Researcher: The target is a bacterial globin: MTLPKAQYGQGDATYQAAGKFEGILKLVVAFYGYMDTLPEAQHIRAMHPKDLELSIDKLACFLSGWMGGPRLYREKYGVIAIPSAHSHLNIGSAERDAWLMCMEKALADQDYSTDLQGYLLKQLAVPAERCRNLD

The starting binder is: MKLTEEEKKELREELIEHFNYMFELFEEAVEMVKYYYNKGGSKSNKEKIRSVIEDYLERIRGQMAYMLMIIKVLMSN

Structure prediction before any mutation:
Amino acid sequence: MTLPKAQYGQGDATYQAAGKFEGILKLVVAFYGYMDTLPEAQHIRAMHPKDLELSIDKLACFLSGWMGGPRLYREKYGVIAIPSAHSHLNIGSAERDAWLMCMEKALADQDYSTDLQGYLLKQLAVPAERCRNLD
Amino acid sequence: MKLTEEEKKELREELIEHFNYMFELFEEAVEMVKYYYNKGGSKSNKEKIRSVIEDYLERIRGQMAYMLMIIKVLMSN
């Protein structure tokens, strides 16, 4: 017996399509690689510690739960407080757009369908905008 | 289409997991709404609250749609 194929946003379908935690980790490593190198990302990179190892783990764990997979961020780091964790940072439109540019490039590096890339980028724009605190 | 007893057990467990996920989504939404509400009634904070509500309700709807598919299959067996 088979269920109808779940779509992105249903159950853990997005998590599975992204390649589970291993795939998400590859995505996040690529994402921070672009943050290290793109001129547009200099300001958001400066907001991160020199060593990105913890930043990589936090984002990968967050994305796991966000995509419908295991809620790893809550397990390792506690309750998600993304807006309050960024309240002391100056995040304007340029910072939001640079974050999304890094993610768009990282998504394109993965073996993801164009449908998955588009879905993820569109959906991630929502929390990225939520973090913006400058008009 | 007929399910084995093991397949039925797996689907029932999956329903429970999706209920738990929805409860966590509601918890997260409440915390984010409280955060922006406590920062005051600025236009920007009101838009952030609307964004949280719309985003989280859409994600919850996705889980509900999947659960209804599971329920339909279980009721056919």
């Amino acid at each position: 017996m088979t269920l109808p194929k779940a779509q992105y946003g249903q159950g853990d379908a997005t998590y599975q399509a992204a390649g589970k935690f291993e795939g998400i980790l590859k995505l996040v490593v690529a994402f921070y690689g672009y943050m290290d190198t793109l001129p547009e990302a200099q300001h958001i990179r400066a907001m991160h510690p020199k060593d990105l190892e913890l930043s990589i783990d936090k984002l990968a764990c967050f994305l796991s739960g966000w995509m419908g997979g295991p809620r790893l961020y809550r397990e390792k780091y506690g309750v998600i407080a993304i807006p309050s964790a960024h309240s002391h940072l100056n995040i304007g439109s340029a910072e939001r757009d640079a974050w999304l540019m890094c993610m768009e490039k990282a998504l394109a590096d993965q073996d993801y369908s164009t449908d998955l890339q588009g879905y993820l980028l569109k959906q991630l724009a929502v929390p990225a905008e939520r973090c913006r605190n400058l008009d | 289409m007929k399910l084995t007893e093991e397949e039925k057990k797996e689907l029932r467990e999956e329903l429970i997991e999706h209920f738990n996920y929805m409860f966590e989504l509601f918890e997260e939404a409440v915390e984010m709404v409280k955060y922006y509400y406590n920062k005051g009634g600025s236009k920007s904070n009101k838009e952030k609250i609307r964004s949280v509500i719309e985003d989280y309700l859409e994600r919850i709807r996705g889980q509900m749609a999947y659960m209804l598919m599971i329920i339909k299959v279980l009721m056919s067996n």

Modeller: All structures and binding effects here are computed predictions, not measurements.

Researcher: How would you describe the impact of the binder edits M1→Y/D55→Y/G62→H?

Modeller: Negative, by prediction, so the starting design remains the baseline. D55, on the binder's second helix, lies against target V126 and forms a salt bridge with target R130, which uncharged tyrosine cannot do. Histidine adds bulk near target G9 and Q10, while binder M1 has no stable contact to lose. The lost charge is a plausible cause, but the mutant cannot be placed reliably and no edit is isolated.

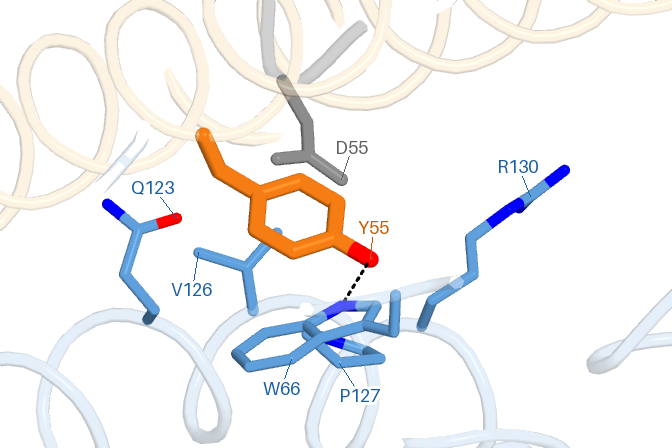
D55→Y near target V126, P127 and R130, with the old side chain gray, the new one orange and target residues blue. Here and below, any dashes link polar atoms that lie close in one sampled model; the discussion ignores those that don't recur across predictions.

Researcher: The A65→I mutant and the baseline bind about equally. True or false?

Modeller: False; the mutant is predicted to bind better and becomes the baseline. Alanine, on the second helix, only grazes target Q10, whereas isoleucine packs against it, probably because the larger hydrophobic side chain fills a gap. Binder L11 also gains contact with target M1.

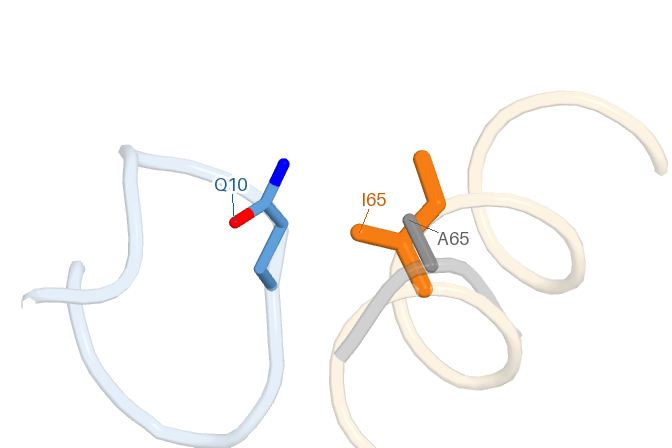
A65→I beside target Q10.

Researcher: Tell me whether K48→N/Y56→H improves affinity.

Modeller: No, predicted affinity drops sharply, and the baseline stays. On the second helix, K48 forms a salt bridge with target E129, hydrogen-bonds to the target backbone at E129 and R132, and rests against R130, which binder Y56 merely brushes. The mutant has no dependable pose, so the contacts cannot tell us which edit is responsible.

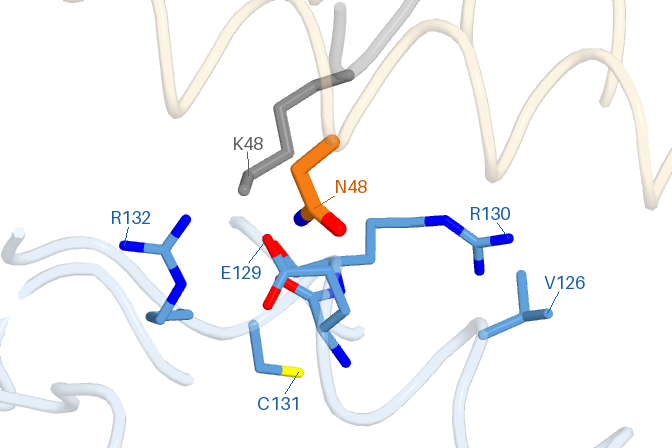
K48→N laid onto the earlier design's pose, with target E129, R130 and R132.

Researcher: Does E7→I/S51→I weaken binding?

Modeller: Yes, greatly in the prediction, so neither edit is kept. E7, on the first helix, contacts target M1; S51, on the second, skims target V126 and R130. Branched, nonpolar isoleucine may suit these spots poorly, but the mutant's placement is too uncertain to say.

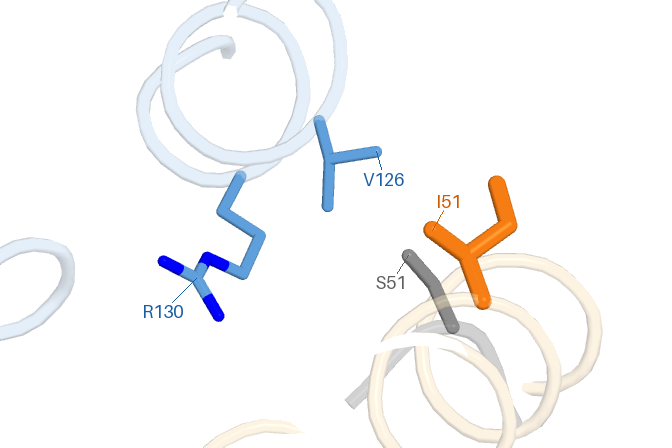
S51→I near target V126 and R130.

Researcher: What does E27→D/D55→V/Y56→K do to recognition of the target?

Modeller: Predicted recognition suffers badly, and the baseline holds. Binder E27 and D55 form salt bridges with target R74 and R130, respectively. Aspartate shortens the first acid, valine removes the second, and lysine brings positive charge near R130. Together they probably spoil the charge match, though no reliable pose confirms it.

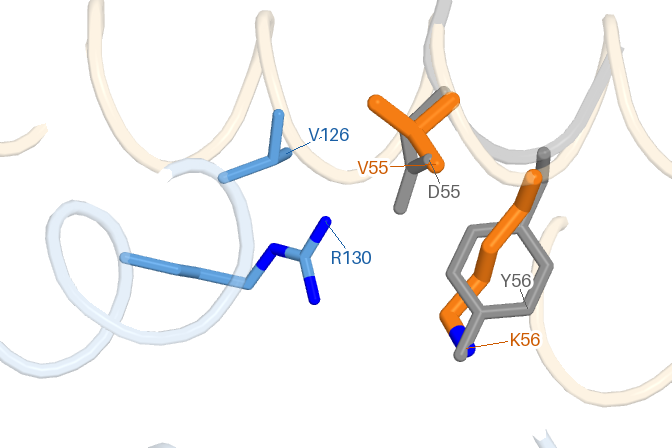
D55→V/Y56→K laid onto the earlier design's pose, with target V126 and R130.

Researcher: Is binding better after S44→R/K48→N/L57→G, or not?

Modeller: Better, yes, as modelled, and all three second-helix edits enter the baseline. Where serine has no lasting contact, R44 reaches target N133 and forms a salt bridge with target D135, despite the target's positive R132 nearby. N48 gives up lysine's bonds but still touches target R130, and no longer puts a like charge beside R132. Position 57 stays off the interface. Elsewhere, binder Y35 gains contact with target S87, and binder S51 packs against and hydrogen-bonds to R130. So N48, also present in an earlier losing mutant, is tolerable in this company, though no single edit can take the credit.

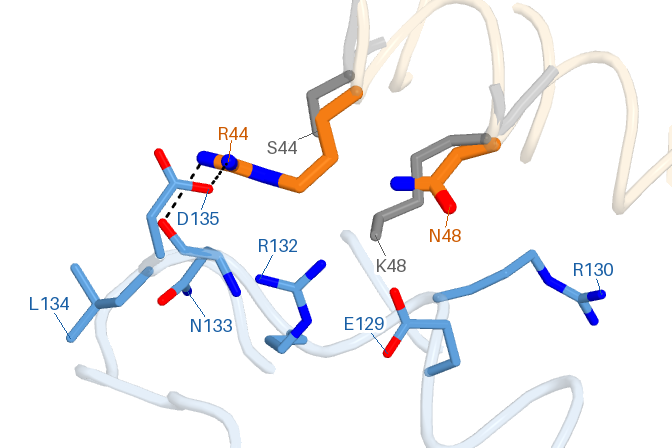
S44→R/K48→N with target E129, R130, R132, N133 and D135.

Researcher: What is the impact of R44→S/M69→V on binding?

Modeller: Strongly negative, by prediction, so the baseline keeps R44 and M69. Serine loses the contacts with target N133 and D135, and binder N48 slips off target R130. Valine, further along the second helix, still touches target P4 as methionine does. That suggests R44 matters, although a cost from valine cannot be excluded.

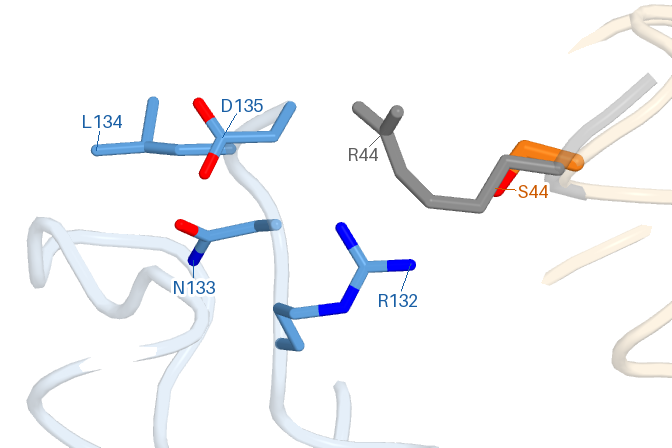
R44→S near target R132, N133 and D135.

Researcher: L11→S/E17→Q leaves binding about equal to the baseline. True or false?

Modeller: True, as computed, and neither first-helix edit is carried forward. Serine still touches target M1, while glutamine loses E17's salt bridge with target R71. That bridge seems dispensable here, perhaps because binder E24 also pairs with R71.

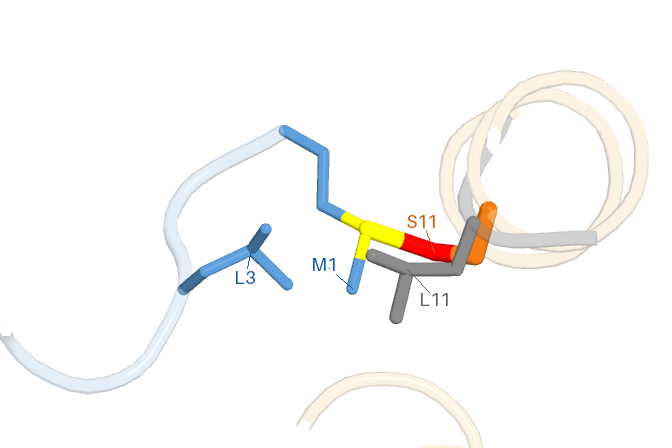
L11→S beside target M1 and L3.

Researcher: Does L11→Y improve affinity?

Modeller: No, predicted affinity is steady, and L11 stays. Tyrosine keeps the contact with target M1 and adds a hydrogen bond to the backbone of target T2. A bond to a potentially mobile chain end may be worth little.

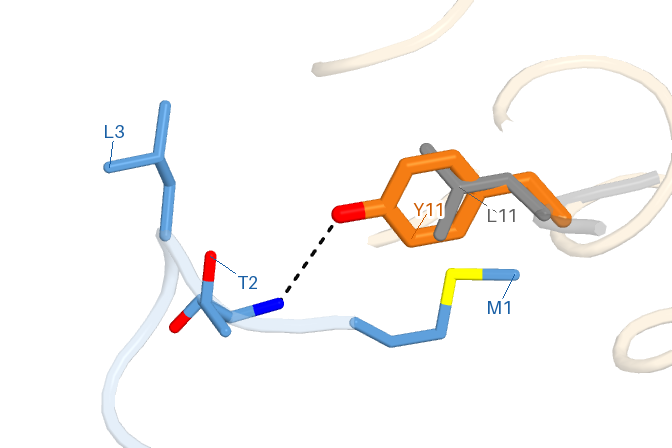
L11→Y with target M1, T2 and L3.

Researcher: Does Y35→L weaken binding?

Modeller: Yes, modelled binding is far weaker, so tyrosine stays. From the first helix, Y35 lies across target P83, S84 and S87 and hydrogen-bonds to the backbone of P83. Leucine has neither the broad ring nor the hydroxyl. Either loss could matter, as the mutant finds no convincing pose.

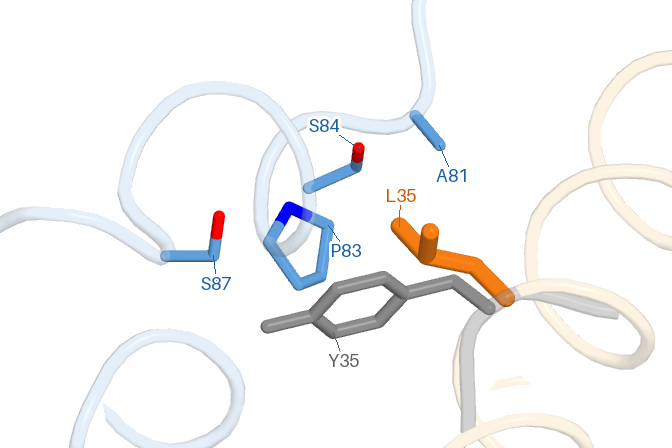
Y35→L laid onto the earlier design's pose, with target P83, S84 and S87.

Researcher: How does L11→H affect recognition?

Modeller: Predicted recognition is essentially the same, and the baseline is unchanged. Histidine rests against target L3 instead of target M1. With serine and tyrosine also tolerated, this position appears to care little about size or polarity.

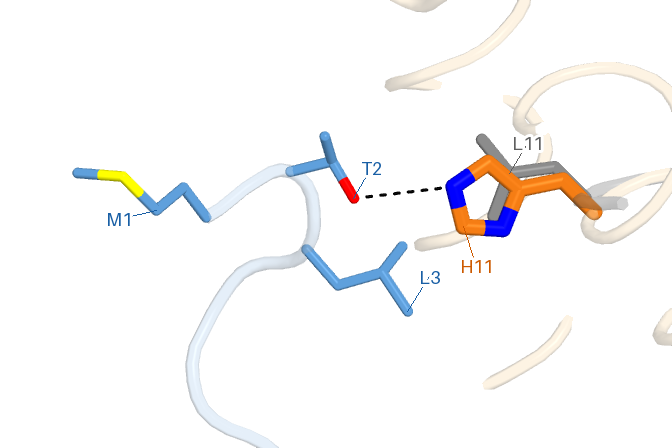
L11→H with target M1, T2 and L3.

Researcher: Is binding better after R59→E, or not?

Modeller: It is predicted to be far worse, so R59 stays. This second-helix arginine only brushes target G9 and W66, and the mutant cannot be placed with confidence, so the contacts don't explain the loss. Reversing the charge might disturb the binder itself.

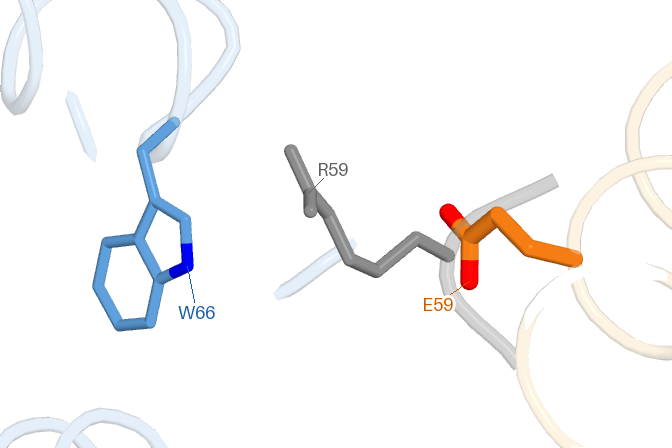
R59→E near target W66.

Researcher: How would you describe the impact of S51→Q?

Modeller: Negative in the prediction, and serine is retained. Both side chains hydrogen-bond to target R130, but the mutant loses packing against it from binder positions 51 and 48. Binder E14 also comes near the like-charged target D12. A small polar residue probably fits best here, consistent with the earlier isoleucine mutant.

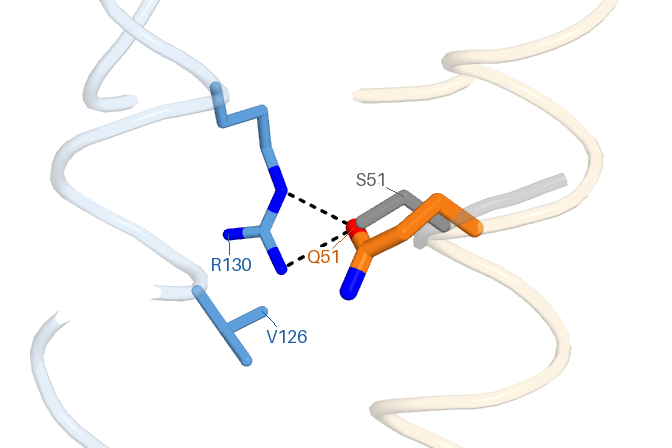
S51→Q beside target V126 and R130.

Researcher: The Y66→K mutant binds about as well as the baseline. True or false?

Modeller: False; it is expected to bind far worse and is dropped. Y66, on the second helix, nestles against target L3, A6, Q10 and G11, while lysine holds no steady contact. The binder shifts, its H18 leaving target G11 and its Y21 losing both packing against target G68 and a hydrogen bond to the backbone of target G65. The flat ring seems to anchor this end of the interface in a way a flexible, charged chain cannot.

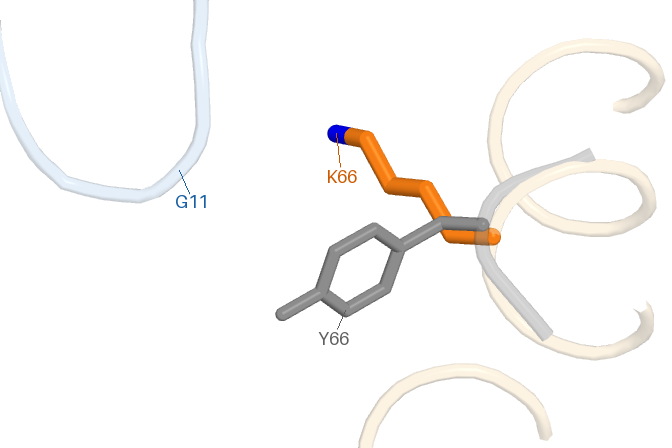
Y66→K near target G11, with the old binder laid onto the new pose.

Researcher: Tell me whether E24→Q/M32→I/Y36→T improves affinity.

Modeller: No, computed affinity falls steeply, and the baseline stands. All three sit on the first helix. Glutamine loses E24's salt bridges with target R71 and R74. Isoleucine keeps target P83 but misses target A81 and R130. Threonine loses Y36's packing against P83 and R130 and its hydrogen bond to the R130 backbone. Binder E27, Y35 and N48 lose contacts too, and new bonds from binder R44 to target E129 and R132 evidently don't compensate. The blame cannot be divided among the edits.

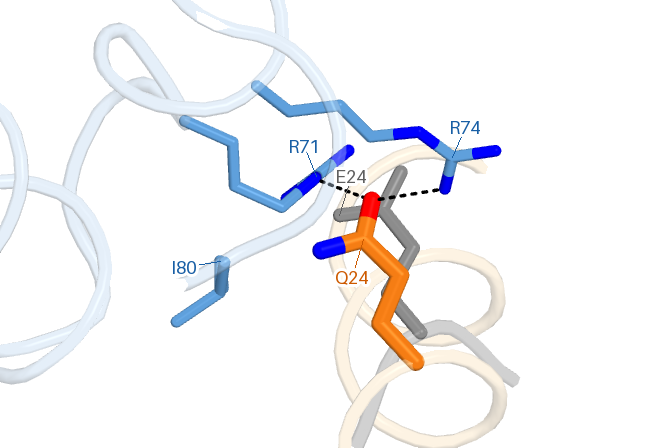
E24→Q with target R71, R74 and I80.

Researcher: What is the effect of E17→D/M32→E on recognition?

Modeller: Predicted recognition improves, and both edits join the baseline. D17 preserves the salt bridge with target R71. E32 still lies against target A81 and P83, but replaces methionine's packing against target R130 with a salt bridge. Glutamate offers a short carbon chain for packing and a charged tip for the arginine, making it the likelier contributor, though it is not tested alone.

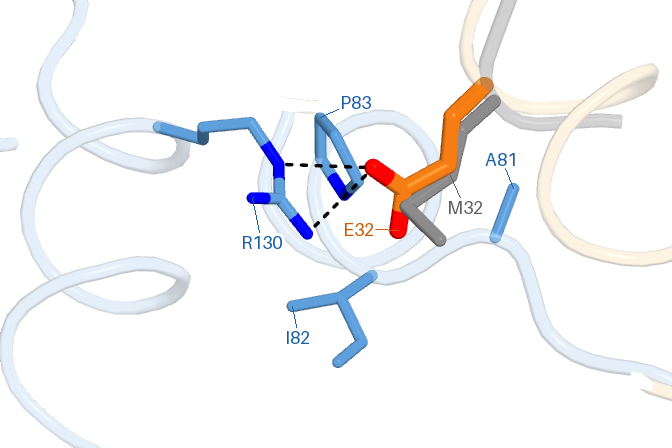
M32→E with target A81, P83 and R130.

Researcher: Which design is best overall?

Modeller: This one, predicted to bind far better than the start. It carries E17→D/M32→E/S44→R/K48→N/L57→G/A65→I, and its sequence is: MKLTEEEKKELREELIDHFNYMFELFEEAVEEVKYYYNKGGSKRNKENIRSVIEDYGERIRGQMIYMLMIIKVLMSN

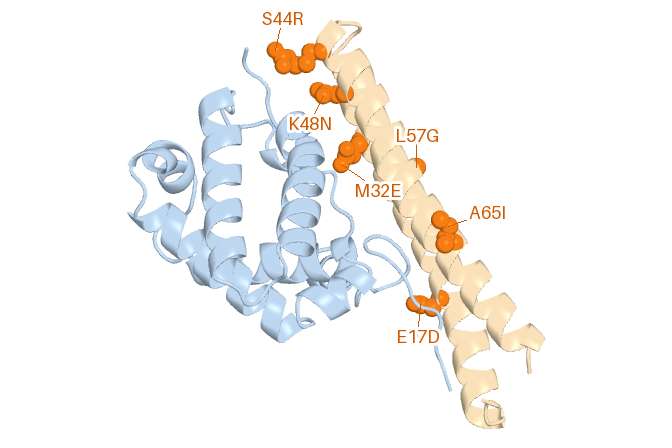
The final complex, with the target pale blue, the binder pale orange and side chains that differ from the start as orange spheres.

Researcher: What does this target want from a binder?

Modeller: The predictions favor acids facing the target's arginines: binder E32 and D55 at R130, E24 and D17 at R71, and E24, E27 and E28 at R74. Binder R44 supplies the opposite charge for target D135. Support for these pairs comes from contacts and combined edits.

Single edits give firmer support for binder Y35 over target P83 to S87, Y66 against the target's N-terminal loop, a larger hydrophobic residue at 65 against target Q10, and small, polar S51 beside target R130. Binder Y36 also looks worth keeping, while position 11 is permissive.

The predictions argue against replacing those tyrosines, enlarging residue 51, stripping the acids at 24 and 55, or reversing the charge of R59, however slight its contacts look.